# An Antibody Fv on a Lysine-Rich Patch of an Excisionase-Family Protein

## The starting interface

The target is an excisionase family DNA binding domain-containing protein from Thermoanaerobacterium; the sequence shown may be one domain of it.

Target sequence: MALVYTTKEAAQLLKVDIKTIYKLKDEHKLQAVKVGSKILITEQSINSYLGIIPAKTENEIRLEEENKRLKEKLRQYERHLSQIKDEILKIDIKAV

The binder is an antibody Fv, a heavy-chain variable domain (HC) paired with a light-chain one (LC). Residues are numbered sequentially along each chain, not by an antibody scheme.

Starting design: VH: EVQLQESGPSLVKPSQTLSLTCSVTGDSITNRYWSWIRKFPGNKLEYMGYINSNGNTKYHPSLKSRISITRDTSKNQYYLQLNSVTTEDTATYYCASGMGDVWGAGTTVTVSS VL: DIVLTQSPATLSVTPGDSVSLSCRASQSIEYSLHWYQQKSHESPRLLIKYVDDLESGIPSRFSGSGSGTDFTLSINSVETEDFGMYFCQQTWDEIPTFGGGTKLEIK

Backbone model:
Amino acid sequence: MALVYTTKEAAQLLKVDIKTIYKLKDEHKLQAVKVGSKILITEQSINSYLGIIPAKTENEIRLEEENKRLKEKLRQYERHLSQIKDEILKIDIKAV
Amino acid sequence: EVQLQESGPSLVKPSQTLSLTCSVTGDSITNRYWSWIRKFPGNKLEYMGYINSNGNTKYHPSLKSRISITRDTSKNQYYLQLNSVTTEDTATYYCASGMGDVWGAGTTVTVSS
Amino acid sequence: DIVLTQSPATLSVTPGDSVSLSCRASQSIEYSLHWYQQKSHESPRLLIKYVDDLESGIPSRFSGSGSGTDFTLSINSVETEDFGMYFCQQTWDEIPTFGGGTKLEIK
């Protein structure tokens, strides 16, 4: 079982023109790994694109989704704190 | 139709942090990946990095230590933060969808004492 | 890093001329080459994706060709609205890079 495919192999598997593989890679619908001067497409991303259920357990998938959600929320809070800091600095200046 | 608009300061002092906002209309920010691209004096373009639909980021290697791209999905905005700027960061900054399918109007930022 | 070398740096032509702009990559990028136009005081505009795929709304006088390392943007019968800067871009790398540009100007 191959973990990665060349762009030609991916095009054959998906029955599409090779330029379509580059489009899907650039759109982040397929994941690529650069090895030397070659681009290889991950089997996992091909399966995901085709709608094949991943081999991961339901719990692993759920935890990954929750982790991603929490990271996004953390980044949002960091931005809000920076905005609040900037607003506090404005009040200090104006109080003069 | 997707439209992007940059906002932020036009003048930043060296060693400070450059912060820009891109406001997106016509699509949800979670449906695509979004990038910051800058054009230096002399017409050199540099793709600074992106944030994808999942919130994951990738940055140009030369900027990796000083760049942060974030988003706020509730405001449909994404942001550029570039730390410790120098005069070499003077450029026109564009937000763009993907590799450059749609571009904002650009905002010129001058880094000067 | 993949370097894109555009030539010539400047191309002076009369409206009605047909022209070719060159972009050379420092390594094979297969079909991951795109072309942009930027007119004065405007944002860049995507013309062609993946060597030869013309974007919607772009006039058919624009065409692209090449593969691997050598790529060409052709404009058949240049119109006055075509003058400006032209950039090639590679997306072979995860972070794209641009060529240095070719200025198309009126003779």
């Amino acid at each position: 079982m191959a973990l990665v495919y060349t762009t030609k192999e991916a095009a054959q598997l998906l029955k599409v023109d090779i330029k379509t593989i580059y489009k899907l890679k650039d759109e982040h619908k397929l994941q690529a790994v650069k090895v030397g001067s070659k681009i290889l497409i991950t089997e996992q991303s091909i399966n995901s694109y085709l709608g094949i259920i991943p081999a991961k357990t339901e719990n692993e998938i759920r935890l990954e989704e929750e982790n991603k959600r929490l990271k996004e929320k953390l980044r949002q809070y960091e931005r809000h704190l920076s905005q609040i800091k900037d607003e506090i600095l404005k009040i200090d200046i104006k109080a003069v | 139709e997707v439209q992007l608009q940059e906002s932020g300061p036009s003048l930043v002092k060296p060693s400070q942090t450059l912060s820009l906002t891109c406001s997106v209309t016509g699509d949800s920010i979670t449906n695509r990946y979004w990038s910051w691209i800058r054009k230096f004096p002399g017409n050199k373009l540099e793709y600074m990095g992106y944030i994808n639909s999942n919130g994951n980021t990738k940055y140009h290697p030369s900027l990796k230590s000083r760049i942060s791209i974030t988003r706020d999905t509730s405001k449909n905005q994404y942001y550029l933060q570039l730390n410790s700027v120098t005069t070499e960061d003077t450029a026109t900054y564009y937000c763009a969808s993907g590799m450059g399918d749609v571009w904002g109007a650009g905002t010129t930022v001058t880094v000067s004492s | 890093d993949i370097v894109l070398t555009q030539s010539p740096a400047t191309l002076s032509v009369t409206p009605g001329d047909s022209v070719s702009l060159s972009c050379r990559a420092s390594q094979s990028i297969e079909y991951s080459l795109h072309w942009y136009q930027q007119k004065s005081h405007e944002s860049p505009r995507l013309l062609i994706k993946y060597v030869d795929d013309l974007e919607s709304g772009i006039p058919s006088r624009f065409s692209g060709s090449g593969s691997g390392t050598d790529f060409t943007l052709s404009i058949n019968s240049v119109e006055t609205e075509d003058f400006g800067m032209y950039f090639c871009q590679q997306t072979w790398d995860e972070i794209p890079t641009f060529g240095g540009g070719t200025k198309l100007e009126i003779k």

Structures and changes in binding alike are computed here, not measured.

The binder sits over a helix of the target that carries Lys19, Tyr22, Lys23, Lys25, Asp26 and Glu27, the loop residue His28 just after it, and a nearby strand region with Lys34, Ser37, Lys38 and Ile39. The heavy chain covers the end of the helix: HC Tyr33 and HC Met99 lie against Asp26, and HC Tyr50 lies against His28. The light chain covers the rest. LC Tyr31 and LC Tyr50 rest on the helix, LC Asp52 and LC Asp53 form salt bridges with its lysines, LC Trp92 packs on Tyr22, Lys38 and Ile39, and LC Asp93 pairs with Lys34.

## The heavy chain over His28

The first round places threonine in place of HC Tyr33, in the first heavy-chain loop. The tyrosine side chain hydrogen-bonds to the backbone of target Asp26 and packs on Asp26, Glu27 and His28. The threonine substitution is predicted to be neutral with respect to affinity for the target, and the starting design remains the incumbent. Thr33 keeps only the packing on His28, and the modelled pose shifts. The shift may compensate for the lost contacts, though the contacts alone do not show how.

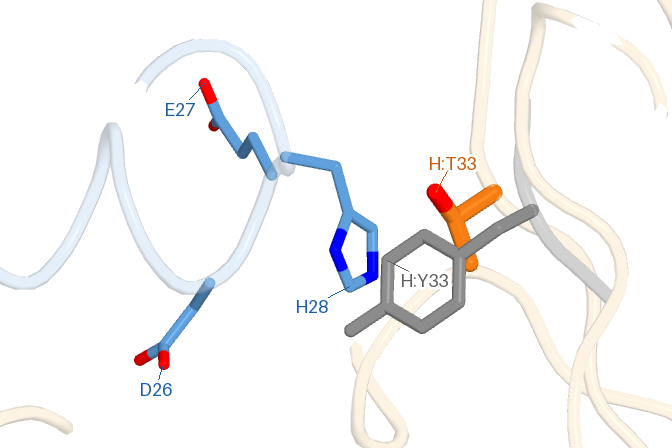
Close-up of threonine in place of HC Tyr33, with target residues Asp26, Glu27 and His28; the old side chain is gray, the new one orange and the target blue. The close-ups each come from a single predicted structure, whose polar contacts are dashed; the text goes by what most predictions agree on, which may be fewer bonds.

The next round places phenylalanine in place of HC Tyr50, in the second heavy-chain loop, where the tyrosine packs on target His28. The Phe50 variant is predicted to bind the target about as well as the incumbent, which stays in place. Phe50 still packs on His28. The two side chains differ only by a hydroxyl, so the aromatic ring probably supplies most of what this position offers.

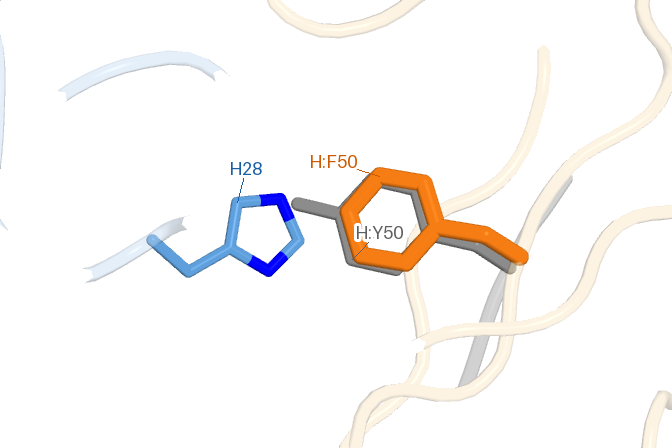
Close-up of phenylalanine in place of HC Tyr50, with target residue His28.

Two substitutions now come together: arginine in place of HC Tyr50, which packs on His28, and phenylalanine in place of LC Asp93, a third-loop residue whose salt bridge holds target Lys34. The pair, against the target: predicted unfavorable. The starting design is kept. Arg50 packs on His28 and hydrogen-bonds to it, while Phe93 packs on Lys34 and Ile39. New contacts thus replace old ones, but the salt bridge to Lys34 is gone, and its loss is one plausible cost. The round cannot divide the blame between the two changes.

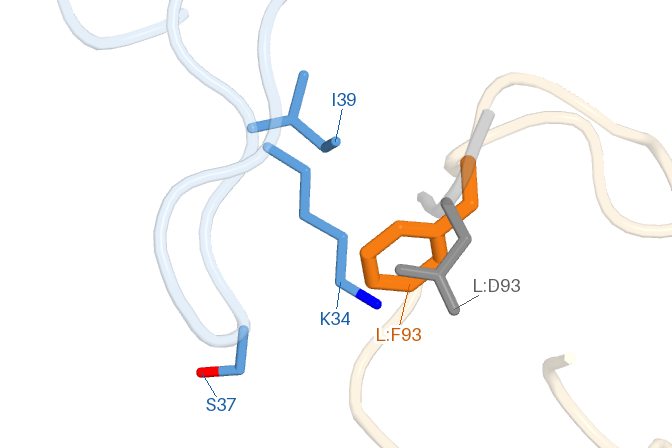
Close-up of phenylalanine in place of LC Asp93, with target residues Lys34, Ser37 and Ile39.

## The second light-chain loop

This round places serine in place of LC Tyr50. The tyrosine is heavily engaged: its backbone hydrogen-bonds to target Lys19, and its side chain hydrogen-bonds to Asp26 and packs on Lys19, Tyr22, Lys23 and Asp26. For the Ser50 variant, the predicted strength of binding grows, and this design becomes the incumbent. Ser50 itself packs only on Lys23. Around it, LC His34 gains a hydrogen bond to Asp26, LC Asp53 adds packing on Lys23 to its salt bridge, and LC Thr91 packs on Asp26. The smaller side chain may leave room for these neighbors, although a simple tally of contacts would not foretell the gain.

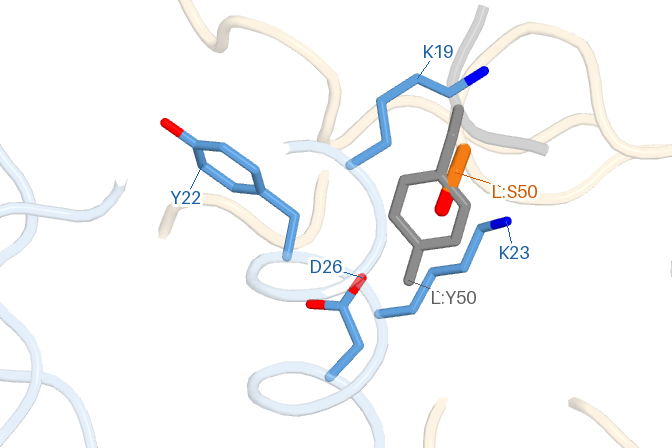
Close-up of serine in place of LC Tyr50, with target residues Lys19, Tyr22, Lys23 and Asp26.

From the Ser50 design, asparagine is tried in place of LC Ser50, which packs on Lys23, together with isoleucine in place of LC Asp53, which packs on Lys23 and forms a salt bridge with it. The paired substitution is predicted to reduce affinity for the target greatly, and the Ser50 design stays. The model gives no arrangement reliable enough for contacts to be read. Isoleucine has no charge to offer a lysine, which may contribute, but the two changes are not separated.

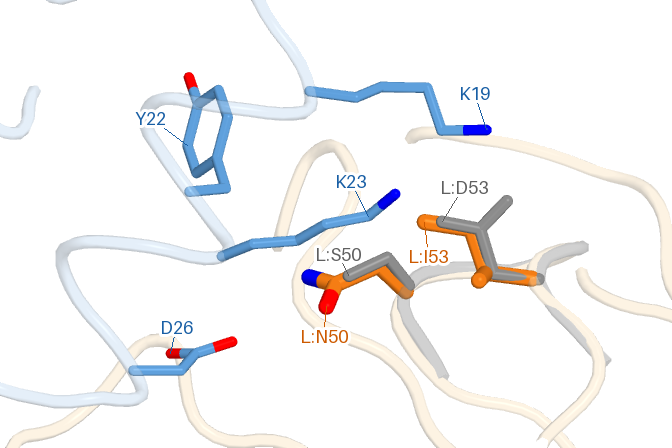
Close-up of asparagine in place of LC Ser50 and isoleucine in place of LC Asp53, laid onto the earlier design's pose, with target residues Lys19, Tyr22, Lys23 and Asp26.

## Both chains around the end of the helix

Attention returns to HC Tyr33, now with leucine in its place. In the incumbent the tyrosine hydrogen-bonds to the backbone of Asp26 and packs on Glu27 and His28. The Leu33 variant is predicted to bind the target about as well as the incumbent, which is retained. Leu33 packs on His28, and HC Asn52 now does too, while LC His34 loses its hydrogen bond to Asp26 and LC Asp53 its packing on Lys23. As with threonine, the tyrosine's own hydrogen bond appears dispensable in the model.

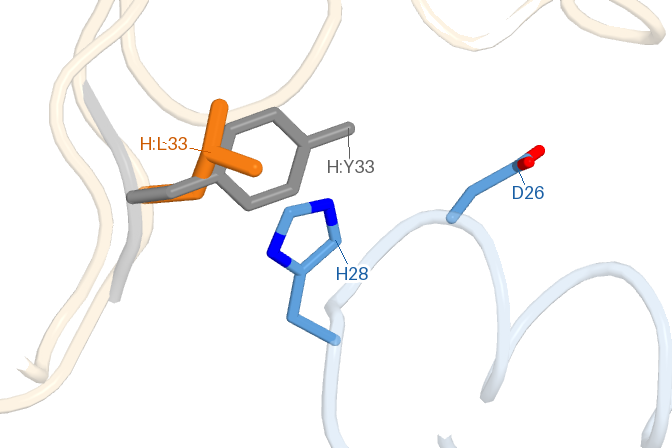
Close-up of leucine in place of HC Tyr33, the old binder laid onto the new pose, with target residues Asp26 and His28.

Another pair follows: glutamine in place of HC Tyr50, which packs on His28, and serine in place of LC Asp93, which forms the salt bridge with Lys34. Glutamine at HC 50 with serine at LC 93, against the target: predicted strongly unfavorable. The incumbent does not change. Gln50 makes only marginal contact with His28, and Ser93 only marginal contact with Lys34; LC Trp92 also loses its packing on Lys38. An aromatic ring and a negative charge disappear at once, so either loss, or both, could lie behind the drop.

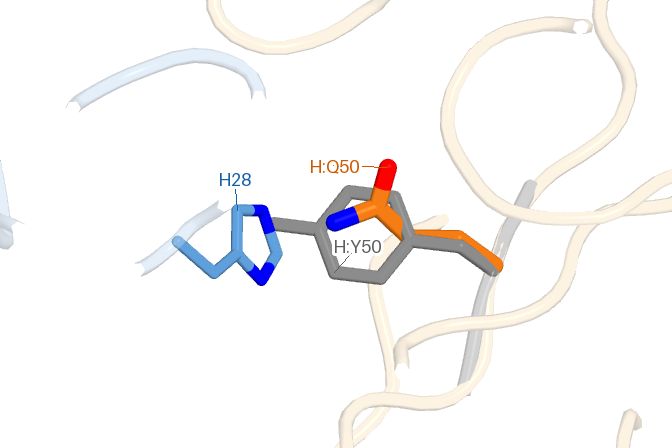
Close-up of glutamine in place of HC Tyr50, the old binder laid onto the new pose, with target residue His28.

The second light-chain loop is changed at two places again, with phenylalanine in place of LC Ser50 and threonine in place of LC Asp53. As before, the serine packs on Lys23, and the aspartate both packs on and pairs with that lysine. For this double variant, the predicted strength of binding shrinks greatly, and the incumbent holds. Once more the modelled pose is too uncertain to yield contacts. Threonine, like isoleucine, cannot form the salt bridge; that is a shared feature of the two double changes, not proof of the cause.

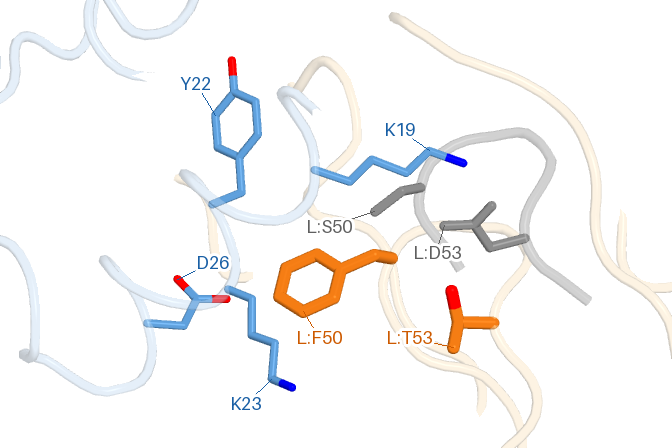
Close-up of phenylalanine in place of LC Ser50 and threonine in place of LC Asp53, with target residues Lys19, Tyr22, Lys23 and Asp26.

Next comes methionine in place of HC Tyr50, a single change at the residue packing on His28. The methionine substitution is predicted to reduce affinity for the target, so the tyrosine is kept. Met50 still packs on His28, and the backbone of HC Gly55 gains a hydrogen bond to target Arg75. Contact with His28 is therefore not enough by itself. Methionine is hydrophobic but not aromatic, which may be why it falls short where phenylalanine does not.

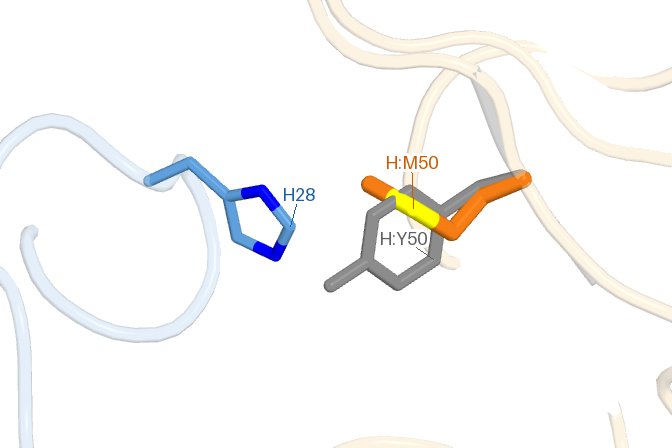
Close-up of methionine in place of HC Tyr50, the old binder laid onto the new pose, with target residue His28.

The following round combines serine in place of HC Tyr33, which bonds to the backbone of Asp26 and packs on Glu27 and His28, with glycine in place of LC Asp52, which forms a salt bridge with Lys19. The double variant is predicted to bind the target less avidly than the incumbent, which is retained. Ser33 hydrogen-bonds to His28, but Gly52 scarcely meets Lys19. Since threonine and leucine are each tolerated at HC 33, the lost charge at LC 52 is the likelier problem, though serine is never tested there alone.

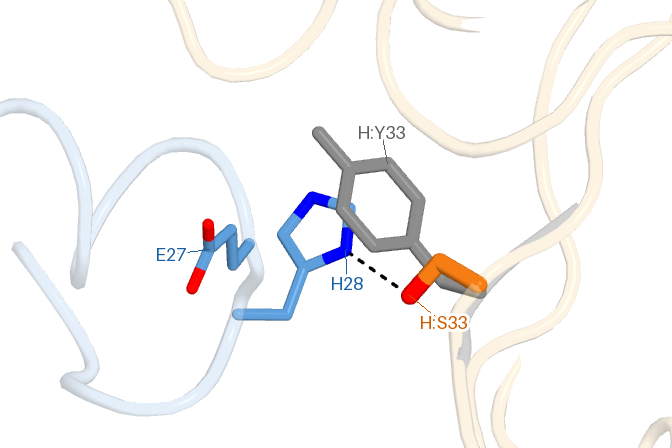
Close-up of serine in place of HC Tyr33, the old binder laid onto the new pose, with target residues Glu27 and His28.

## Heavy-chain loops and a light-chain neighbor

This round places phenylalanine in place of HC Ser53, a second-loop residue with no steady contact to the target. Phenylalanine at HC 53, against the target: predicted favorable. The design carrying both LC Ser50 and HC Phe53 becomes the incumbent. Phe53 packs on His28, giving a previously idle position an aromatic surface against the same histidine that HC Tyr50 covers. That added packing is the probable source of the gain.

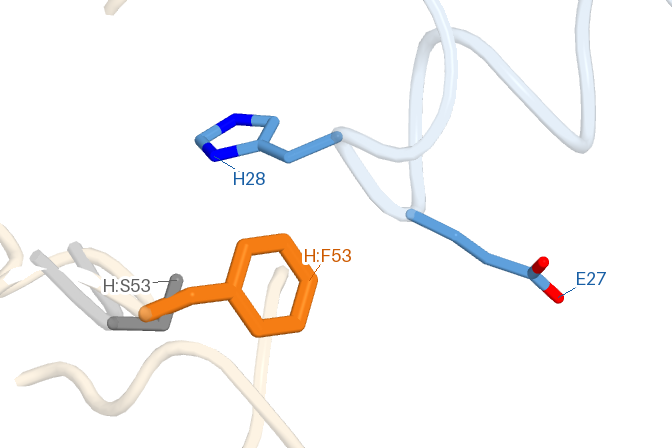
Close-up of phenylalanine in place of HC Ser53, with target residues Glu27 and His28.

Two heavy-chain changes come next: valine in place of HC Tyr33, which bonds to the backbone of Asp26 and packs on Asp26, Glu27 and His28, and asparagine in place of HC Met99, which packs on Asp26. For the double variant, the predicted strength of binding shrinks, and the incumbent remains. Val33 packs on His28, Asn99 hardly reaches Asp26, and HC Asn52 loses a hydrogen bond to His28. The smaller, polar asparagine may cost packing at position 99, but valine could contribute as well.

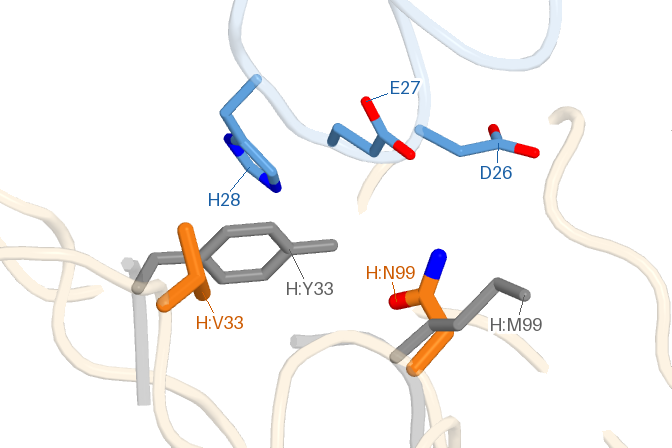
Close-up of valine in place of HC Tyr33 and asparagine in place of HC Met99, with target residues Asp26, Glu27 and His28.

Serine then goes in place of HC Asp101, which has no steady target contact, alongside tyrosine in place of LC Ser50, whose backbone bonds to Lys19 and whose side chain packs on Lys23. The pair is predicted to reduce affinity for the target greatly; neither change is carried forward. Tyr50 regains its hydrogen bond to Asp26 and its packing on Tyr22, Lys23 and Asp26. Meanwhile HC Met99 loses Asp26, LC His34 loses its hydrogen bond there, and LC Asp53 loses its packing on Lys23. The tyrosine may crowd these neighbors, but the share owed to Ser101 is unknown.

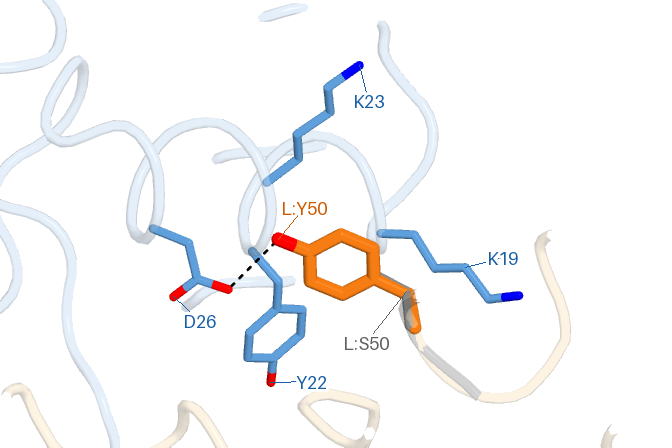
Close-up of tyrosine in place of LC Ser50, the old binder laid onto the new pose, with target residues Lys19, Tyr22, Lys23 and Asp26.

Proline in place of HC Gly100 is a single change in the third heavy-chain loop, at a residue that does not steadily touch the target. The Pro100 variant is predicted to bind the target less avidly than the incumbent, and glycine stays. Pro100 makes no steady contact either, but the pose shifts, and LC Glu30 and LC His34 lose their hydrogen bonds to Tyr22 and Asp26. Proline is far more rigid than glycine, so an indirect effect through the loop's shape is plausible.

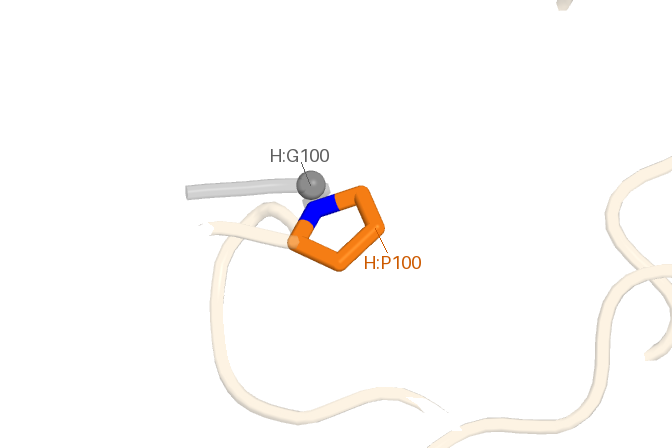
Close-up of proline in place of HC Gly100, where no target residue is close enough to be drawn.

## The light chain along the helix

Here isoleucine goes in place of LC Tyr31, a first-loop residue packing on Ile18, Lys19 and Tyr22, and threonine goes in place of LC Ser50, whose backbone bonds to Lys19 and which packs on Lys23. Isoleucine at LC 31 with threonine at LC 50, against the target: predicted favorable. Both changes enter the incumbent. Ile31 keeps its packing on Lys19 and Tyr22, and Thr50 packs on Lys19 and Lys23. Compact side chains that still cover the helix seem to suit this area, but the gain belongs to the pair.

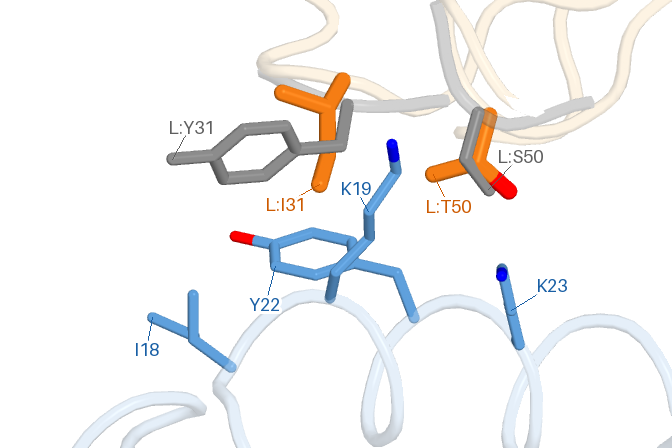
Close-up of isoleucine in place of LC Tyr31 and threonine in place of LC Ser50, with target residues Ile18, Lys19, Tyr22 and Lys23.

Isoleucine is now placed in place of LC Thr50, which packs on Lys19 and Lys23. For the Ile50 variant, the predicted strength of binding persists, and threonine is retained. Ile50 packs on both lysines and also on Tyr22. The additional hydrophobic contact brings no visible benefit; the position seems to accept either side chain.

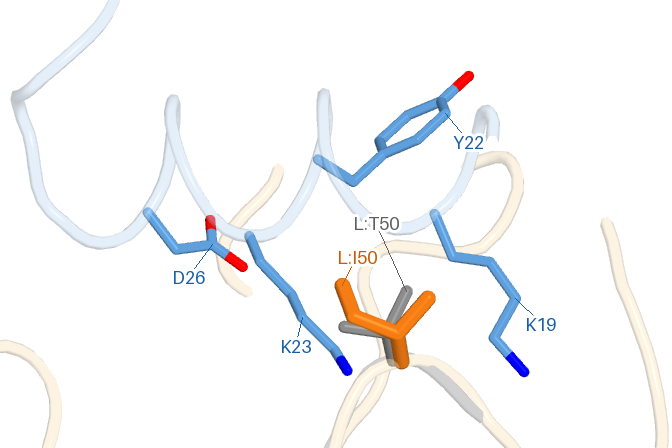
Close-up of isoleucine in place of LC Thr50, the old binder laid onto the new pose, with target residues Lys19, Tyr22, Lys23 and Asp26.

Another pair puts asparagine in place of HC Phe53, which packs on His28, and tyrosine in place of LC Thr50, which packs on Lys19 and Lys23. The double substitution is predicted to reduce affinity for the target, and the incumbent is unchanged. Asn53 has no steady contact with the target. Tyr50 packs on Lys19, Tyr22 and Lys23 and bonds to Asp26, yet LC His34 again loses its bond to Asp26. Lost aromatic packing at HC 53 and a bulky ring at LC 50 are both reasonable suspects.

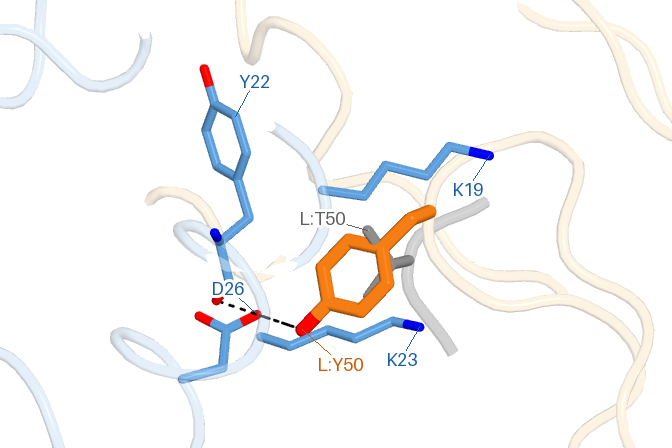
Close-up of tyrosine in place of LC Thr50, with target residues Lys19, Tyr22, Lys23 and Asp26.

## The resulting design

The overall best design is the one with HC Phe53, LC Ile31 and LC Thr50. Its binding is predicted to be far stronger than that of the starting design.

Final design: VH: EVQLQESGPSLVKPSQTLSLTCSVTGDSITNRYWSWIRKFPGNKLEYMGYINFNGNTKYHPSLKSRISITRDTSKNQYYLQLNSVTTEDTATYYCASGMGDVWGAGTTVTVSS VL: DIVLTQSPATLSVTPGDSVSLSCRASQSIEISLHWYQQKSHESPRLLIKTVDDLESGIPSRFSGSGSGTDFTLSINSVETEDFGMYFCQQTWDEIPTFGGGTKLEIK

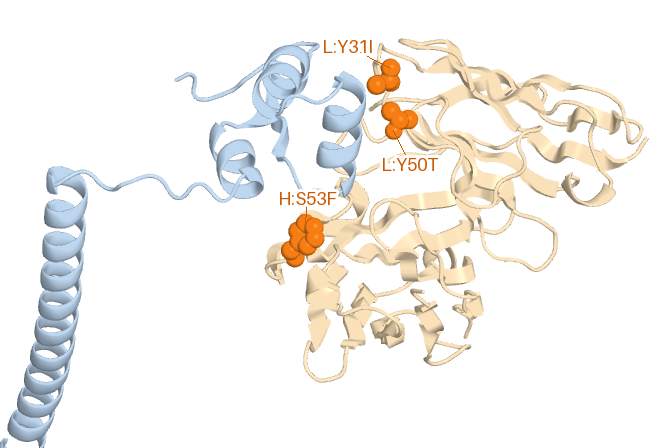
The whole final complex, with the target pale blue, the binder pale orange, and the side chains that differ from the start shown as orange spheres.

## What this target wants from a binder

The predictions favor an aromatic cover over His28. At HC 50, tyrosine and phenylalanine serve equally, while methionine alone is worse; arginine and glutamine appear only in losing pairs. Phenylalanine at HC 53 adds to that cover. HC 33 is more forgiving, since threonine and leucine both match tyrosine.

Along the lysines, the predictions favor keeping acidic side chains at LC 52, LC 53 and LC 93, facing Lys19, Lys23 and Lys34. Every variant that removes one does worse, but always alongside another change, so this lesson is well supported by charge and not isolated.

At LC 50, they favor a compact, non-aromatic residue such as serine, threonine or isoleucine. Tyrosine there makes more contacts and still loses to serine, a reminder that counting contacts is not the same as judging an interface. Isoleucine at LC 31 is promising, though tested only with Thr50. Finally, the predictions advise against proline at HC 100, and they give reason for caution at HC 99 and HC 101, where the evidence comes only from paired changes.